Engineer: The target is a GIY-YIG nuclease family protein from an Aerophobetes bacterium.

Target sequence: MGAEKRIKQAKGVYALFILIKKDISVKVGALGVIKFRKGSYVYIGSAQKGIKGRIMRHMRRKKKKFWHIDYLLAQRPVEIEKIICKEAKKEEECKLARALTKFGEPIRGFGCSDCYCESHLFRIKEQYVSGGIDVF

Starting minibinder: QEARRELERLFSAALRFSNAVARGEVSPEQAERQREAIERRKERLAPRMTDDETALIEFLLSGGKPVLPLPRQ

Structure prediction before any mutation:
């Protein structure tokens, strides 16, 4: 089994790096209407039946809406810019989400149906994402 | 306060690194040098980091390896 096939079938965590190109308001299931400011966002999730399949589902705009993130990703000004995946146990999802509270503005309750985290979606400051790598 | 600023700089460096790799802006050799540099910075800061913060930095550094293509190509 090659590394790519192993990742396709593995359980793990992922981050969706999302660009919202203009201010929008979105009805997000039972959370109600949420205003999203233009900017860069990070969503943390996990997949129990395979990371690749979950990610490919997130890439589709037309699908039955099940998770909070589905409602946001359906919006035209919303784009996934980058995805990071890592094989990991489910517990890693909330560790990453807790850590992100130090670096971003939480969208409270987003993605938290089965955990006690403040959020799994964060707006991050432009200064953290602008510019290139350090040169020495 | 000082440790907080150092942590924010480390987070930003790791995030910008993962972006550069994802965009194809660095060679594999440059990527490995940058990963090692960020890892050394992380190691110096580690006594002042929580386990959650460490996990986040390591996660961002793992994104410096090839990732699945996005379907918008």
């Amino acid at each position: 089994m090659g590394a790519e096939k192993r990742i396709k079938q593995a359980k793990g965590v992922y981050a969706l790096f999302i660009l919202i190109k203009k201010d929008i308001s979105v009805k997000v299931g039972a959370l109600g209407v949420i205003k999203f400011r233009k900017g860069s966002y990070v969503y943390i999730g996990s997949a129990q039946k395979g990371i690749k399949g979950r990610i490919m589902r997130h890439m589709r705009r037309k699908k039955k809406k099940f998770w909070h993130i589905d409602y946001l990703l359906a919006q035209r000004p919303v784009e996934i810019e980058k995805i990071i995946c890592k094989e990991a146990k489910k517990e890693e999802e909330c560790k990453l989400a807790r850590a992100l509270t130090k670096f971003g503005e939480p969208i409270r309750g987003f993605g938290c149906s089965d955990c006690y985290c403040e959020s799994h979606l964060f707006r991050i400051k432009e200064q953290y994402v602008s510019g290139g790598i350090d040169v020495f | 306060q000082e440790a907080r600023r150092e942590l924010e700089r480390l987070f930003s460096a790791a995030l910008r690194f993962s972006n550069a790799v994802a965009r194809g802006e660095v060679s594999p050799e440059q990527a490995e040098r940058q990963r090692e540099a960020i890892e050394r910075r992380k190691e110096r800061l580690a006594p002042r980091m929580t386990d959650d913060e460490t996990a986040l930095i390591e996660f961002l550094l793992s994104g410096g390896k090839p990732v699945l293509p996005l379907p918008r190509q």

Analyst: All structures and binding effects here come from computational prediction, not laboratory measurement.

Engineer: The first trial is V67D+L68E. On the binder's strand, V67 grazes target I83 and L68 rests against target K52. Would you expect this to help engagement?

Analyst: No, predicted engagement seems unaffected, so the starting sequence remains the working design. D67 finds no stable partner and E68 only brushes K52, suggesting the original contacts contribute little.

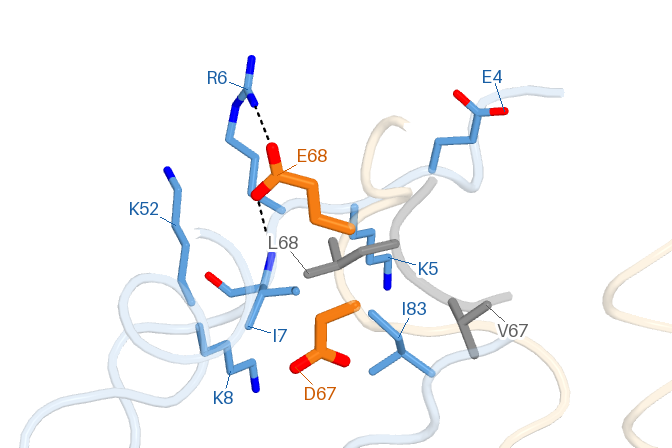
V67D+L68E near target K52 and I83, with old side chains gray, new ones orange and target residues blue. Only one of the repeated predictions is pictured each time, with dashes for its possible hydrogen bonds; a bond that most other predictions lack is treated as absent in the text.

Engineer: In R4Y+D52T, binder R4 has no lasting contact, while D52, in the third helix, lies against target K95, R98 and A99, salt-bridging R98. Is binding lost?

Analyst: Yes, predicted binding declines sharply. Y4 hydrogen-bonds to the backbone of target K102, but uncharged T52 loses R98. The missing salt bridge is a plausible cause, though neither replacement is isolated.

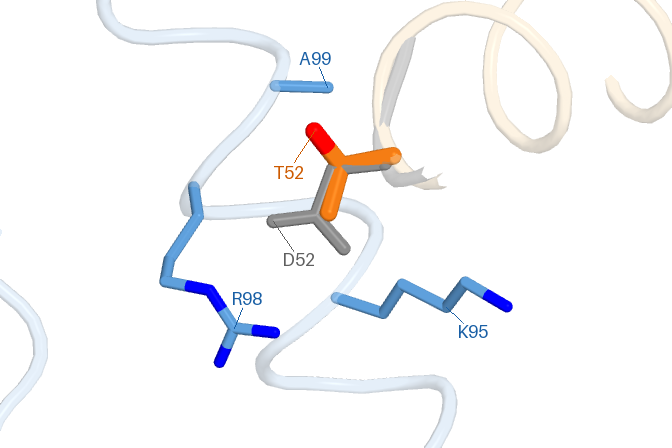
D52T beside target K95, R98 and A99.

Engineer: L7R+D52E changes that salt-bridging aspartate and the first helix's L7, which contacts target F103. Is binding impaired?

Analyst: No, it's predicted to be preserved, and the working design stands. R7 hardly reaches F103, but E52 keeps the R98 bridge, supporting the idea that negative charge matters there.

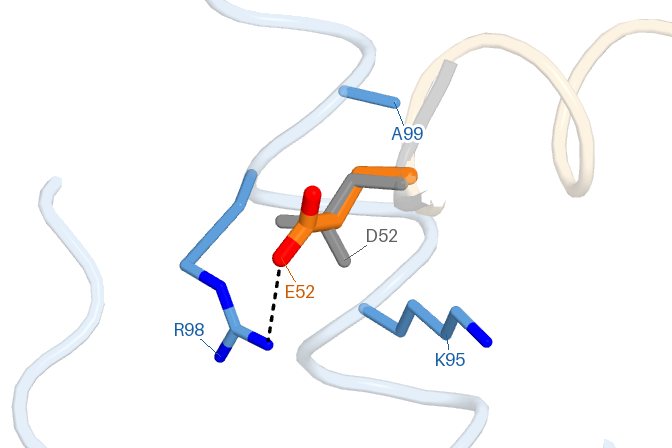
D52E with target K95, R98 and A99.

Engineer: Binder S18 hydrogen-bonds to target K82, and D51 skims target K95. Identify the impact of S18N+D51Y.

Analyst: Predicted binding strength decreases greatly, so both are dropped. N18 keeps the bond and Y51 still skims K95. Backbone bonds to target G132 and D134 disappear elsewhere, but the contacts don't clearly explain such a fall.

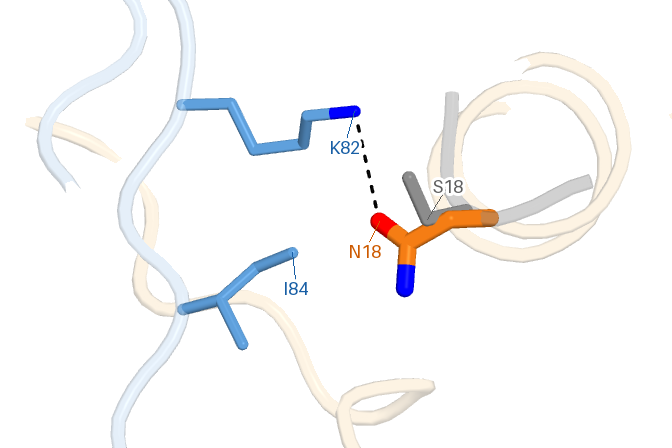
S18N near target K82 and I84.

Engineer: Binder L7 touches target F103, and E53 salt-bridges target K102. Claim: L7V+E53Y binds better than the working design. Agree?

Analyst: Disagree; it's predicted to bind worse. V7 nearly loses F103, while Y53 lies against target A99, K102 and F103 without a salt bridge. Since L7R also loosened the F103 contact and was tolerated, the lost charge pair is the likelier cause.

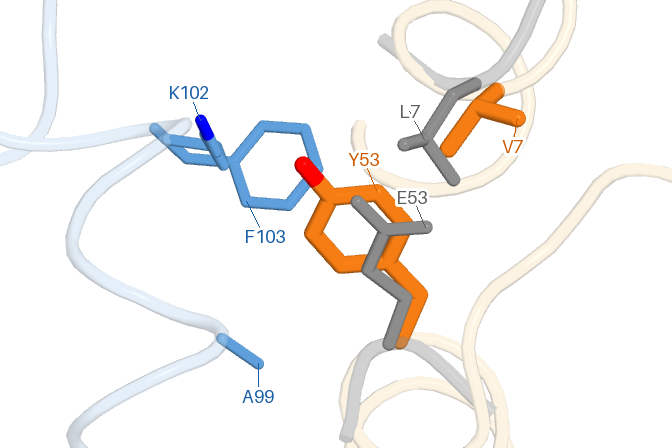
L7V+E53Y around target A99, K102 and F103.

Engineer: Binder F17 grazes target I133. Q34, in the second helix, contacts I133 and hydrogen-bonds to target D134's backbone. Should F17Q+Q34Y help engagement?

Analyst: No, modelled engagement seems unaffected, and neither is kept. Both new residues touch I133, and Y34 adds target V135, but the backbone bond and salt bridges to D134 go. Gains and losses may cancel.

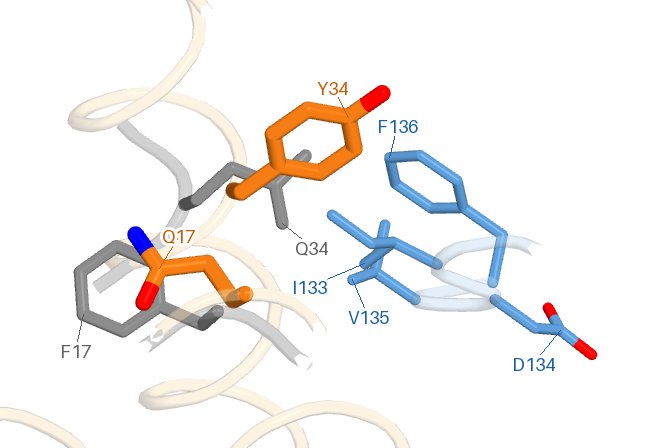
F17Q+Q34Y beside target I133, D134, V135 and F136.

Engineer: Binder F59 nestles among target V13, Y14, A15, I84, C85, K86 and L96, while P71 touches target M59. Is binding lost with F59A+P71V?

Analyst: Yes, predicted binding declines steeply, and the variant has no reliable placement from which to read contacts. Alanine probably leaves a largely hydrophobic pocket empty, although P71V may contribute.

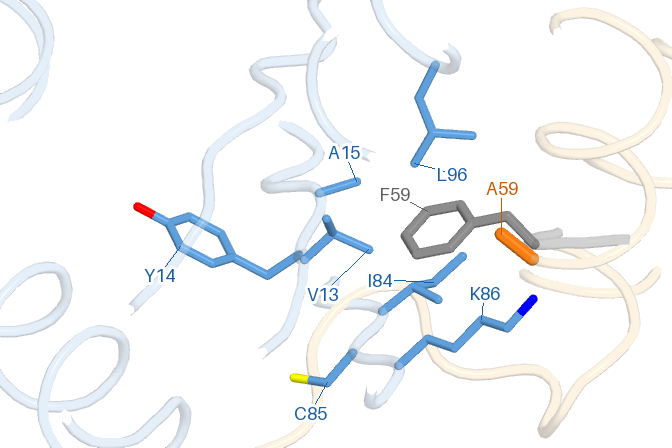
F59A laid onto the earlier design's pose, among target V13, Y14, A15, I84, C85, K86 and L96.

Engineer: Where the binder's third helix meets its strand, S62 brushes target K86 and G64 has no regular partner. Is binding impaired by S62T+G64T?

Analyst: Not at all; it's predicted to be enhanced, and this becomes the working design. T62 hydrogen-bonds to K86, T64 pairs backbones with target C85, and binder P66 gains packing. Threonine favors extended backbones more than glycine does, which may steady the strand, but the replacements share the credit.

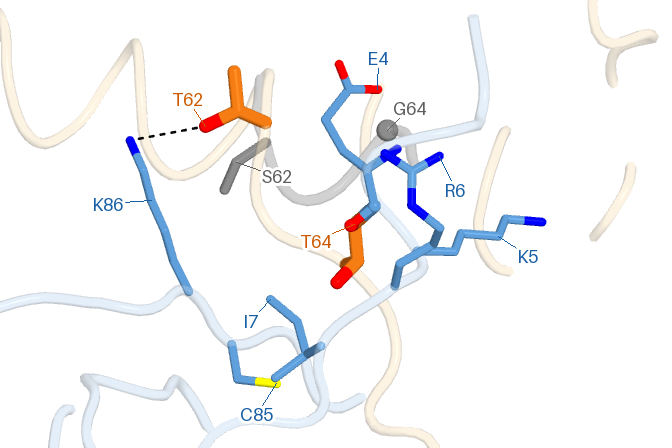
S62T+G64T near target C85 and K86, with the old binder laid onto the new pose.

Engineer: Binder N19 hydrogen-bonds to target K82, and P66 now contacts target I55, I83 and C85. Identify the impact of N19D+P66V.

Analyst: Predicted binding strength increases, so both join the working design. D19 salt-bridges K82. V66 touches target A3 and R6 and pairs backbones with I83. Unlike proline, valine has a backbone NH to donate, so better strand pairing and charge matching could both contribute.

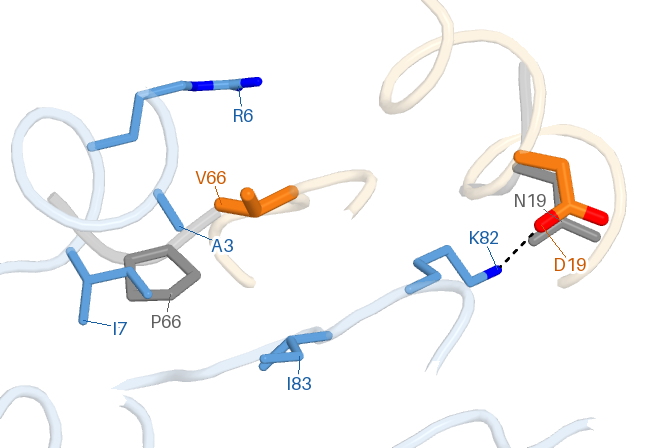
N19D+P66V near target A3, R6, K82 and I83, with the old binder laid onto the new pose.

Engineer: I38Y+V66T changes that valine and binder I38, which grazes target V135. Claim: this beats the working design. Agree?

Analyst: Disagree; it's computed to bind worse, and is discarded. Y38 reaches target F136. T66 keeps A3 and the I83 bond but loses R6, and the binder's tail loosens from target L73 and E79. Polar threonine may suit this spot less well, or the bulky tyrosine may be responsible.

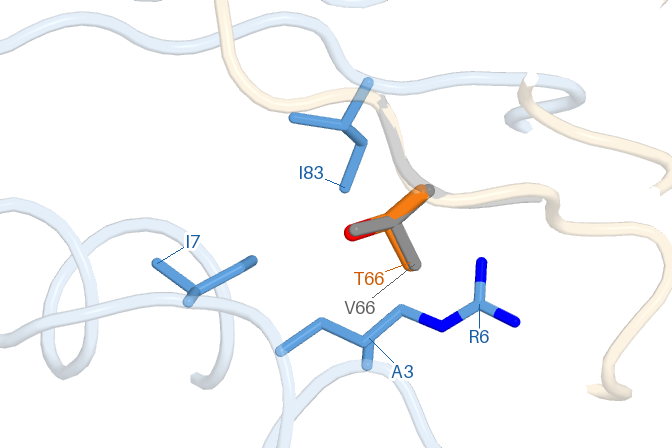
V66T near target A3, R6, I7 and I83.

Engineer: Binder S12 lightly touches target Q127 and Y128, and L70, in the tail, leans on target E79. Would you expect S12A+L70R to help?

Analyst: No, predicted engagement is about the same, so neither stays. A12 remains peripheral, and R70 forms no lasting contact despite the nearby acid. Opposite charges evidently don't guarantee a salt bridge.

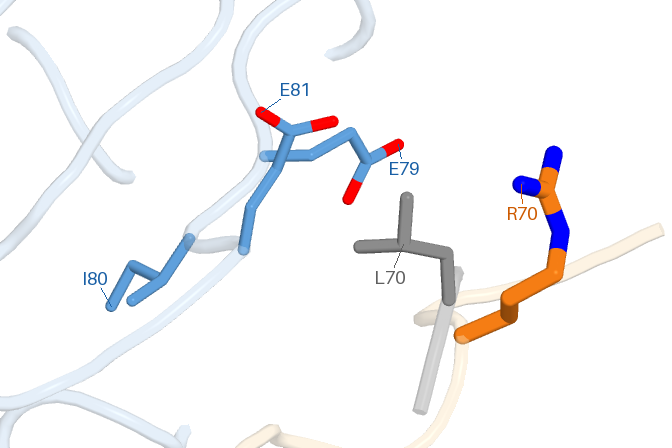
L70R near target E79, I80 and E81.

Engineer: A22S+L70R changes the same leucine, plus binder A22, which sits against target K82. Is binding lost?

Analyst: No, it's preserved in the prediction, and the working design stands. S22 still touches K82, so either small side chain apparently fits, and R70 again lacks a partner. Binder V66 shifts from target A3 and R6 to I83, suggesting those particular contacts are dispensable.

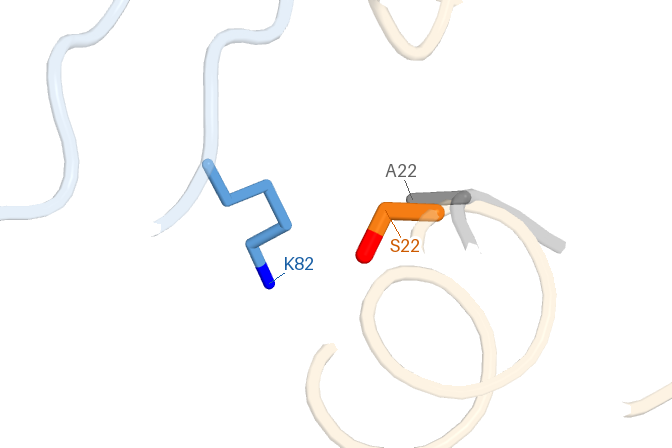
A22S beside target K82.

Engineer: In A20L+L70R, binder A20 has no consistent contact, and L70 again starts against target E79. Is binding impaired?

Analyst: No, it's expected to hold level, and neither is adopted. L20 stays off the target and R70 only brushes E79. Extra hydrophobic bulk presumably offers little without a surface to cover.

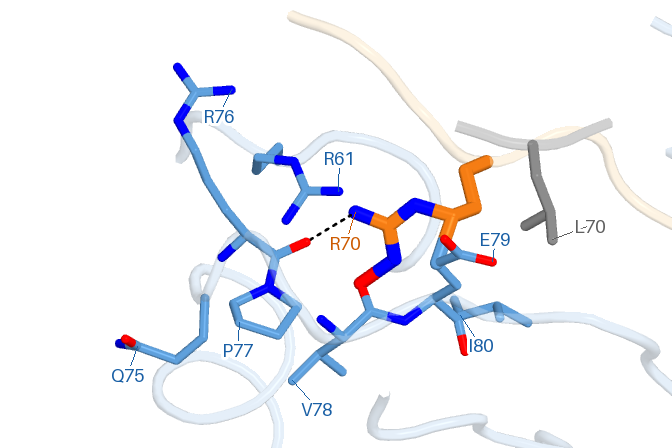
L70R near target R61 and the stretch from Q75 to I80.

Engineer: Binder L68 now contacts target M59, I80 and I83 and pairs backbones with E81. Binder Q73 makes a backbone bond with target R61. Identify the impact of L68I+Q73K.

Analyst: Predicted binding strength is essentially unaffected, so the working design stays. Both backbone bonds disappear and K73 has no stable partner, but I68 covers the same hydrophobic patch, which may be enough.

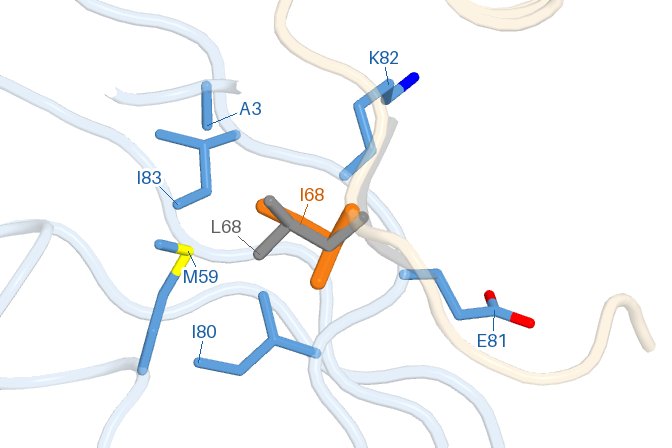
L68I among target M59, I80, E81 and I83.

Engineer: Binder L56 lies against target L96, A99, L100 and F103. Binder K65 touches target I84 and bonds to R6 through its backbone. Claim: L56V+K65R binds better. Agree?

Analyst: Disagree; predicted binding is worse, and both are dropped. Shorter V56 misses F103, while R65 loses the R6 bond and merely skims target I83 and I84. Either loss could account for it.

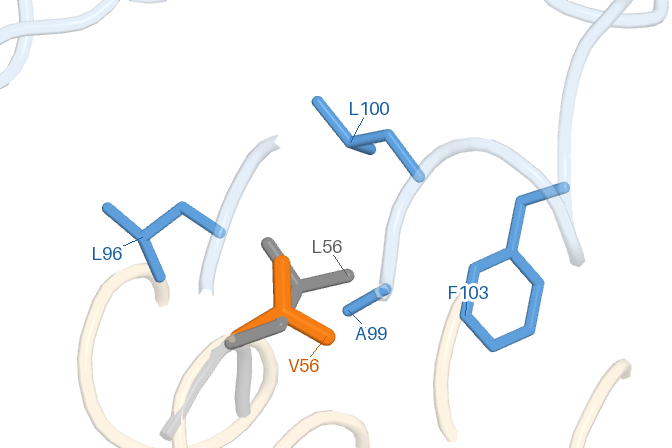
L56V facing target L96, A99, L100 and F103.

Engineer: Binder T62 hydrogen-bonds to target K86, and L70 touches target E79. Would you expect T62Q+L70H to help?

Analyst: No, modelled engagement seems unaffected, so neither is kept. Q62 retains the bond and also lies against K86, suggesting another polar residue can serve there. H70 makes no lasting contact.

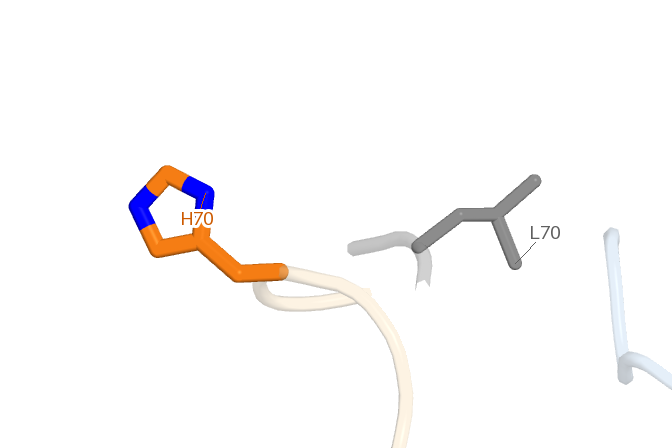
L70H, with the old binder laid onto the new pose and no target residue close enough to draw.

Engineer: Which design comes out best overall?

Analyst: The one carrying N19D+S62T+G64T+P66V, which is confidently placed and predicted to bind better than the start.

Its sequence: QEARRELERLFSAALRFSDAVARGEVSPEQAERQREAIERRKERLAPRMTDDETALIEFLLTGTKVVLPLPRQ

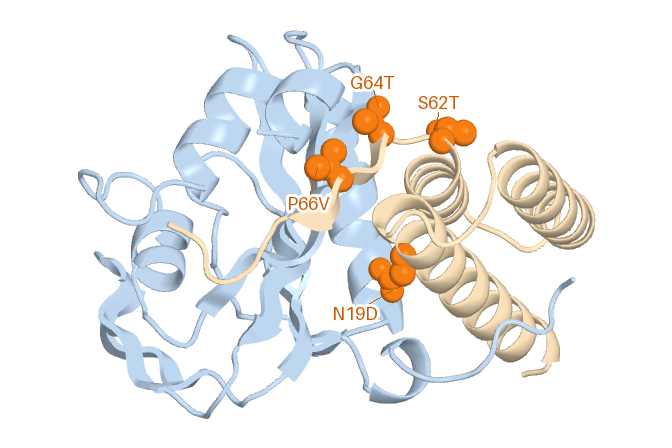
The whole final complex, with the target pale blue, the binder pale orange and side chains differing from the start as orange spheres.

Engineer: What does this target want from a binder?

Analyst: The predictions favor a hydrophobic core, with the binder's aromatic F59 in the pocket around target V13, I84 and L96, and L56 long enough to reach target F103. Binder F11 and L15 add packing around target Y128, though neither was varied. Around that core, they favor acids at binder positions 19, 52 and 53, facing target K82, R98 and K102, and a polar residue at 62 for target K86. They also favor a binder strand paired along target E81 to C85, with threonine at 64, valine at 66 and leucine or isoleucine at 68.

They disfavor shrinking binder residues 56 and 59, removing the acids at 52 and 53, or keeping proline at 66, and the tail seems to gain nothing from added positive charge. Because replacements came in pairs, each single-position preference remains an inference.